Researcher: How does a small binder grip a surface where charged side chains crowd around a few greasy ones? It has to shed water from the hydrophobic parts without stranding polar groups. That is the problem posed by our target, an ABC transporter domain-containing protein, and the binder is a nanobody.

Target: MIQIKNVKKEFIQGQERTEVLRGVELTVEEGEFVAVMGPSGSGKSTLLQLLGGLDLPTDGEILIDGHQLSEMNEKERTIFRRKQIGFVFQNYQLLPTLTVEENVAFPLHADGRLTKENQQTVVELLEAVGLNGLGRKRASLLSGGQQQRVAIARALVNQPSVLLADEPTGNLDRHRAEDILALMCKFNRESKQTIIMVTHDIFAAGFADRIILFKDGVIDQVISRKDDDYAQYVANFMA

Starting nanobody: DVQLVESGGGLVQPGGSLRLSCAASESISSLRSLAWYRQGPGEQRELVAVIRDNGNAYYADSVKGRFTISRDNAKNMVYLLMSNLRPEDTAVYYCNRIYGKPWGQGTQVTVSS

This is the structural model for those sequences.
């Protein structure tokens, strides 16, 4: 469970104070797939950075699986990120000289947790993302869609509390984007993996259980799959 | 390779209870998530419950409030306590790691109507 309790974030640049988040209140249940949408500058990327433990809120609290991120020091946040957070980026951020399996296993090496059981997890994740037999191939030789599959496997190898995806299909054509979103849904449904995805693309957002619309540093609207009018809202955005 | 072997299935009347067991061949203490799945006749395998290393458990909506997953790291065991069983709970039940393959043989649970 992820709890965001009256979270505020401001940045100070010289004498200017810019409020990027102005009191965000949101609960994400375990196993939920949530999409965060909004115009450029609405605060959605800032929220993702706070949830990822890359920065601290100016005020309010963030709890992930009972861990209070806002009370952690930098060392504690670094350990928390390695163990509990999986990141997927628009530009993949793979190590291009490493093989597919080396990229996927990299978080295990960094955490000092490479064991026989965790090595088996690497092989199984590569199969689950549809990269059977490609483990020894250099990541730089893969297509964009394949690279994003490697990035997803890497993000999941430590079995994180949450997968944070920043525009995960932004560099992919519609067909490849659909495949990646379906893969993310597969992990959400088959493994109860909690996913928070930031996107500007309503097609991508339509794969989520809830769509969170950000405006001016606050949540403007929430569209839930459990709402009677969910299908109408999604159709209206996709039209 | 961690091998997981399911047992404890059987025939039970509606409203009855059953406890499934999953024995691991190696220590499970390093495994973050372990799960029970089930597959009914002609259906896709579906997630039933997940137990994490911190004790947190998650359940499919269809079994929430009736089923309890637990783990005993000292005995290398995972359990599924099923109460108030219904005919629609009839399935082969499997225990596995979240991304794990291969699947075991499973244990059959049959709830007679």
């Amino acid at each position: 469970m992820i709890q965001i309790k009256n979270v505020k974030k401001e940045f100070i640049q010289g004498q200017e104070r810019t409020e990027v988040l102005r009191g965000v209140e949101l609960t994400v249940e375990e196993g939920e797939f949530v999409a965060v949408m909004g115009p450029s500058g609405s605060g959605k990327s800032t929220l993702l950075q706070l949830l990822g433990g890359l920065d601290l809120p100016t005020d309010g609290e963030i709890l992930i699986d009972g861990h209070q991120l806002s009370e952690m020091n930098e060392k504690e946040r670094t350990i928390f990120r390695r163990k509990q957070i999986g990141f997927v980026f628009q530009n993949y951020q793979l190590l291009p000289t490493l093989t597919v399996e080396e990229n996927v296993a990299f978080p295990l090496h960094a955490d000092g947790r490479l064991t026989k059981e965790n090595q088996q997890t690497v092989v199984e994740l590569l199969e689950a993302v549809g990269l059977n037999g490609l483990g020894r191939k250099r990541a730089s030789l893969l297509s964009g869609g394949q690279q994003q599959r490697v990035a997803i496997a890497r993000a999941l190898v430590n079995q994180p509390s949450v997968l944070l995806a920043d525009e995960p299909t932004g560099n992919l054509d519609r067909h490849r984007a659909e495949d990646i979103l379906a893969l993310m849904c597969k992990f959400n449904r088959e493994s109860k993996q909690t996913i928070i995805m930031v996107t500007h693309d309503i097609f991508a957002a339509g794969f989520a259980d809830r769509i969170i619309l950000f405006k001016d540093g606050v949540i403007d609207q929430v569209i839930s799959r459990k709402d009677d009018d969910y299908a109408q809202y999604v159709a209206n955005f996709m039209a | 390779d961690v091998q997981l072997v399911e047992s404890g299935g059987g025939l039970v009347q509606p409203g009855g209870s059953l406890r499934l067991s999953c024995a691991a061949s190696e220590s499970i203490s390093s495994l973050r998530s372990l799960a029970w799945y089930r597959q009914g006749p002609g259906e896709q395998r579906e997630l039933v419950a997940v137990i994490r290393d911190n004790g947190n458990a998650y359940y499919a909506d269809s079994v929430k409030g009736r089923f309890t997953i637990s783990r005993d790291n000292a005995k290398n065991m995972v359990y599924l306590l099923m109460s108030n069983l219904r005919p629609e709970d009839t399935a082969v039940y499997y225990c596995n790691r979240i991304y794990g393959k291969p699947w075991g043989q499973g244990t059959q649970v049959t709830v007679s109507s």

Modeller: Structures and outcomes here are all computed, so every statement about binding is a prediction from a modelled interface. Numbering runs sequentially along each chain, with no antibody scheme. Substitutions are always in the binder, and each step is compared with the running best.

Researcher: Take Asn56Arg+Tyr58Gln in CDR2. Asn56 has no steady target contact, while Tyr58 packs against and hydrogen-bonds to target Glu30. Does the pair strengthen binding?

Modeller: Yes, predicted binding strengthens, and this becomes the running best. Arg56 lies against target Asp65. Gln58 still touches Glu30 and reaches target Lys192, whose backbone it hydrogen-bonds, and binder Tyr59 gains a bond to that lysine. Positive charge near an acid plausibly helps, but neither substitution can be credited alone.

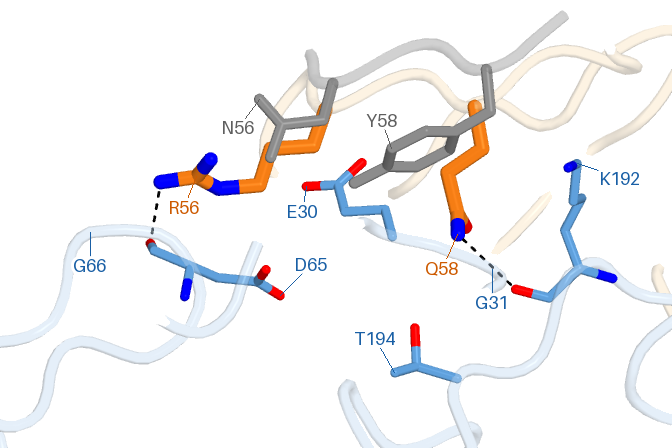
Asn56Arg+Tyr58Gln near target Glu30, Asp65 and Lys192, with old side chains gray, new ones orange and target residues blue. Each close-up shows one of several predicted models, with close polar atoms joined by dashes; the text counts only contacts that most of the models share.

Researcher: Characterise Ser33Arg+Tyr59His+Tyr99Phe. Ser33 in CDR1 hydrogen-bonds to target Gln159, Tyr59 bonds through its backbone to target Lys192, and Tyr99 in CDR3 rests on target Leu125 and Phe187.

Modeller: Very unfavourable: predicted binding suffers badly, and no reliable complex emerges. Arginine may be too large for the serine's place, but the three effects cannot be separated.

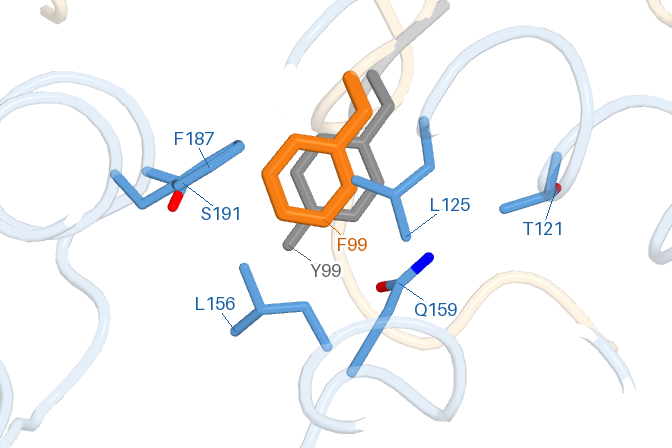
Tyr99Phe among target Leu125, Leu156, Gln159 and Phe187.

Researcher: In CDR3, Ile98 grazes target Gln159 and Ser191, Tyr99 sits on Leu125 and Phe187, and Pro102 brushes target Glu124. Does Ile98Pro+Tyr99Val+Pro102Leu strengthen or weaken the complex?

Modeller: It is predicted to weaken it greatly, leaving the binder's placement uncertain. Moving a proline could reshape the loop, and valine offers much less surface than an aromatic ring. Either might be responsible.

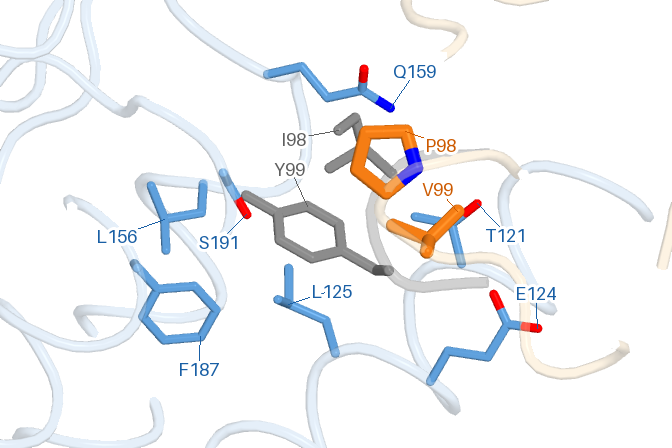
Ile98Pro and Tyr99Val, laid onto the earlier design's pose, near target Leu125, Gln159, Phe187 and Ser191.

Researcher: Arg52 in CDR2 hydrogen-bonds to the backbone of target Gln159. Is binding worse or better with Arg52Leu?

Modeller: Far worse in the prediction, with no trustworthy docking. Leucine has neither charge nor a side-chain hydrogen-bond donor, so it probably cannot stand in for arginine at this polar spot.

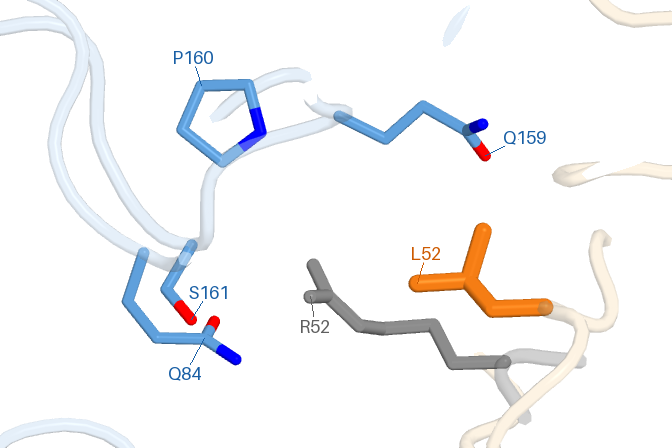
Arg52Leu near target Gln84, Gln159 and Pro160.

Researcher: Assess Arg97Phe+Gly100Ser in CDR3. Arg97 forms a salt bridge with target Glu124, which Gly100 only skims.

Modeller: It is expected to lose a great deal of affinity, and the model finds no settled pose. Phenylalanine cannot pair with a carboxylate, which makes the lost salt bridge a suspect, though this step does not clear the serine.

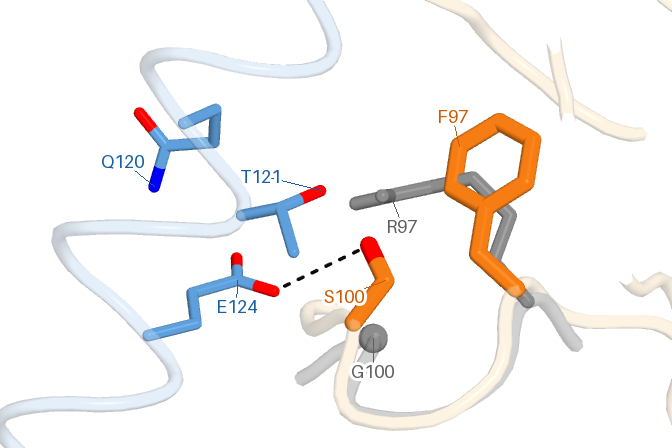
Arg97Phe+Gly100Ser beside target Gln120, Thr121 and Glu124.

Researcher: Give me a call on Tyr99Trp, replacing the ring against target Leu125 and Phe187: keep, cut or indifferent?

Modeller: Indifferent; predicted binding is about flat, so the running best retains tyrosine. Tryptophan keeps those contacts and spreads onto target Thr121, Leu156 and Gln159. The patch appears to have room for it, but broader contact brings no clear gain.

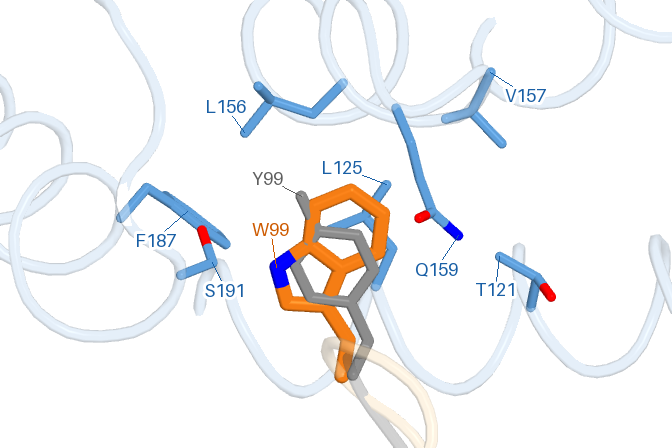
Tyr99Trp among target Thr121, Leu125, Leu156, Gln159 and Phe187.

Researcher: Does Arg52Ala, at the residue bonded to target Gln159's backbone, strengthen binding?

Modeller: No, predicted binding gets much weaker, with no dependable pose. Since small alanine fares as badly as leucine, the likelier cause is the loss of arginine's reach, charge and hydrogen bonding, rather than a clash.

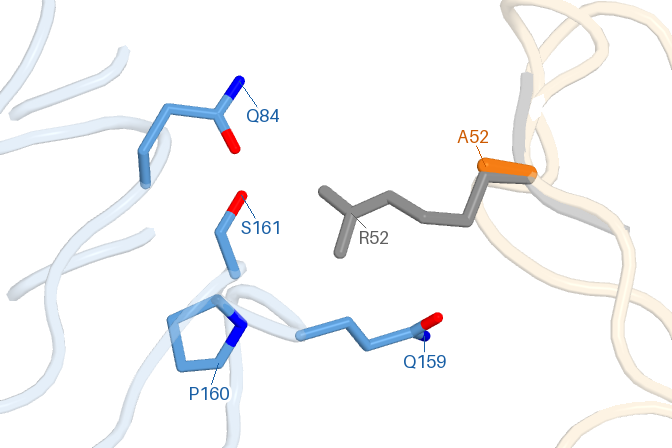
Arg52Ala, laid onto the earlier design's pose, near target Gln84, Gln159 and Pro160.

Researcher: Arg32 in CDR1 bonds to the backbones of target Lys83 and Asn158, leans on Gln159, and sits close to target Arg113. Characterise Arg32Lys.

Modeller: Favourable: modelled binding improves, and the lysine is carried forward. It keeps those backbone bonds, adds one to Gln159, and no longer sits close to Arg113. The shorter side chain may satisfy the carbonyls with less repulsion between like charges.

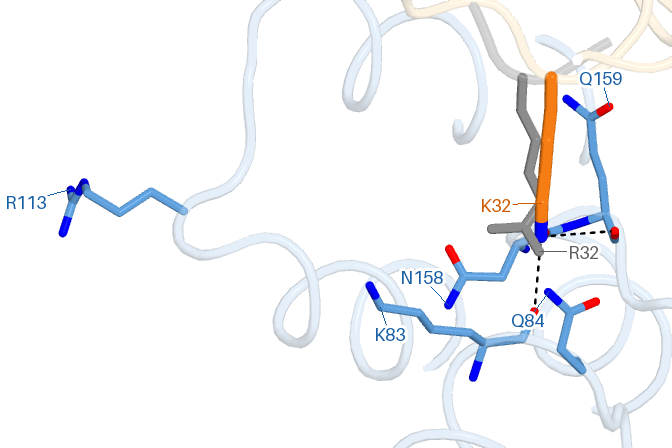
Arg32Lys near target Lys83, Arg113, Asn158 and Gln159.

Researcher: Lys101 in CDR3 touches target Glu127 and bonds through its backbone to target Glu124. Does Lys101Gln strengthen or weaken the complex?

Modeller: It strengthens the predicted complex and joins the running best. Gln101 keeps the backbone bond and now packs against Glu124. The contacts do not really explain why losing a positive charge near two acids should help.

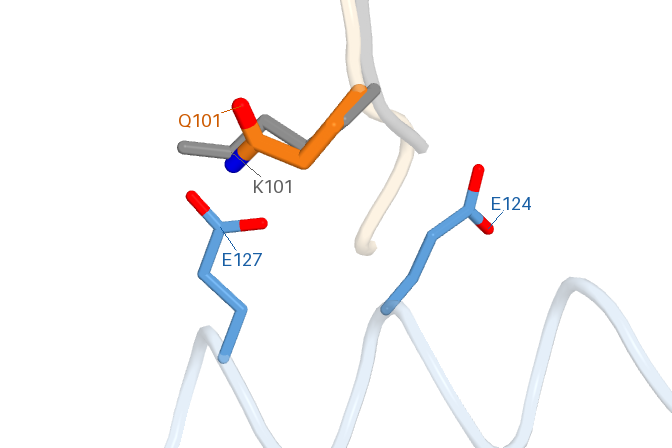
Lys101Gln beside target Glu124 and Glu127.

Researcher: Ser33 hydrogen-bonds to target Gln159, and Gly100 hardly meets Glu124. Is binding worse or better with Ser33Met+Gly100Gln?

Modeller: Much worse, by prediction, and the binder cannot be placed with confidence. Methionine lacks the serine hydroxyl, and both substitutions add bulk. Enlarging position 33 has now accompanied two large losses, though never on its own.

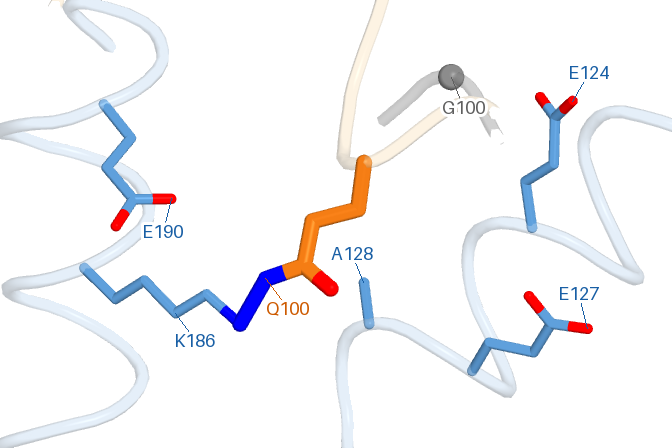
Gly100Gln near target Glu124, Glu127 and Glu190.

Researcher: Assess Gly100Ser alone, at that same glancing contact with target Glu124.

Modeller: Predicted affinity probably holds, so the running best is unchanged. Ser100 hydrogen-bonds to Glu124 while binder Gln101 loses its contacts there, which looks like an even trade. That tolerance points to Arg97Phe as the cause of the earlier loss, albeit in a slightly different background.

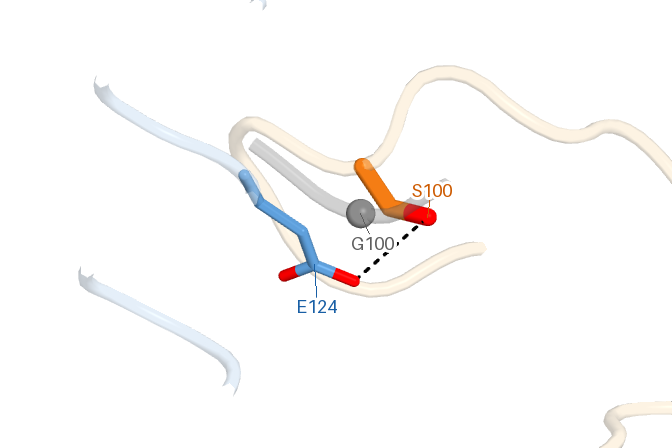
Gly100Ser beside target Glu124.

Researcher: Val50 in CDR2 packs against target Lys192. What is your call on Val50Gln?

Modeller: Cut; predicted binding worsens sharply. Gln50 bonds to the backbone of target Ser191, but binder Arg52 loses its own bond there, and binder Gln58 and Tyr59 lose contacts with Lys192. The longer polar side chain seems to disrupt its neighbours, whereas valine suits the lysine's hydrocarbon stem.

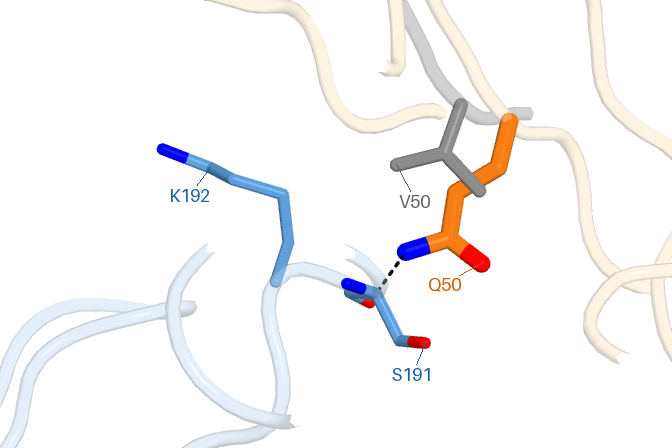
Val50Gln beside target Ser191 and Lys192.

Researcher: Lys32 bonds to target Asn158's backbone and rests on Gln159, while Tyr99 covers target Leu125 and Phe187. Does Lys32Arg+Tyr99His strengthen binding?

Modeller: No, it is predicted to be far weaker, with no convincing complex. Earlier designs dock with Arg32, so suspicion falls on histidine, which is smaller and more polar than tyrosine. The reversal at 32 may add to the loss.

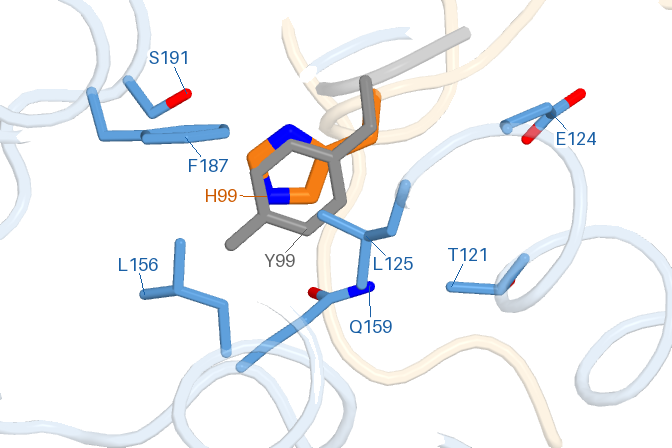
Tyr99His among target Leu125, Leu156, Gln159 and Phe187.

Researcher: Characterise Gln58Ala+Tyr99Trp+Gly100Ser. Gln58 touches target Glu30 and Lys192 and bonds to Glu30's backbone. Tyr99 lies on Leu125 and Phe187, and Gly100 grazes Glu124.

Modeller: Favourable: predicted binding improves, making this the running best. Ala58 stays against Lys192, Trp99 again covers the wider patch, and Ser100 only brushes Glu124. Binder Arg52 takes over a salt bridge to Glu30 from Arg56, while Gln101 lets go of Glu124. Tryptophan and serine are each neutral alone, so the gain may come from alanine making room or from the combination.

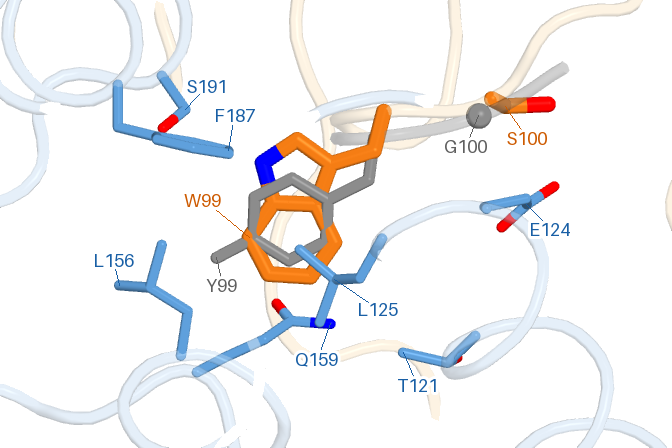
Tyr99Trp and Gly100Ser near target Glu124, Leu125, Leu156 and Phe187.

Researcher: Which design is best overall?

Modeller: That last one, carrying Arg32Lys+Asn56Arg+Tyr58Ala+Tyr99Trp+Gly100Ser+Lys101Gln. It is predicted to bind far better than the start, with a confidently modelled interface.

Final nanobody: DVQLVESGGGLVQPGGSLRLSCAASESISSLKSLAWYRQGPGEQRELVAVIRDNGRAAYADSVKGRFTISRDNAKNMVYLLMSNLRPEDTAVYYCNRIWSQPWGQGTQVTVSS

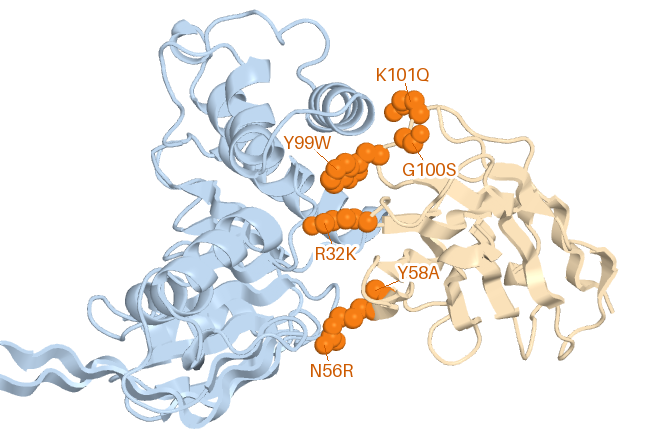
The whole final complex, with the target pale blue, the binder pale orange and side chains that differ from the start as orange spheres.

Researcher: So what does this target want from a binder?

Modeller: The predictions favour a large aromatic, tyrosine or tryptophan, at binder position 99, over target Leu125 and Phe187. Around it they favour arginines paired with target acids: Arg97 with Glu124, Arg52 with Glu30, and Arg56 with Asp65, with the most direct evidence for Arg52. Near target Asn158 and Gln159, they favour lysine at 32 and retaining the small, hydrogen-bonding Ser33. Compact Val50 and Ala58 fit against target Lys192, and neutral glutamine is preferred to lysine at 101.

They argue against nonpolar replacements for Arg52 and against glutamine at 50. Less certainly, since those substitutions come in groups, they discourage losing Arg97, enlarging 33 or shrinking 99. A new hydrogen bond seems to offer little if it displaces the contacts of its neighbours.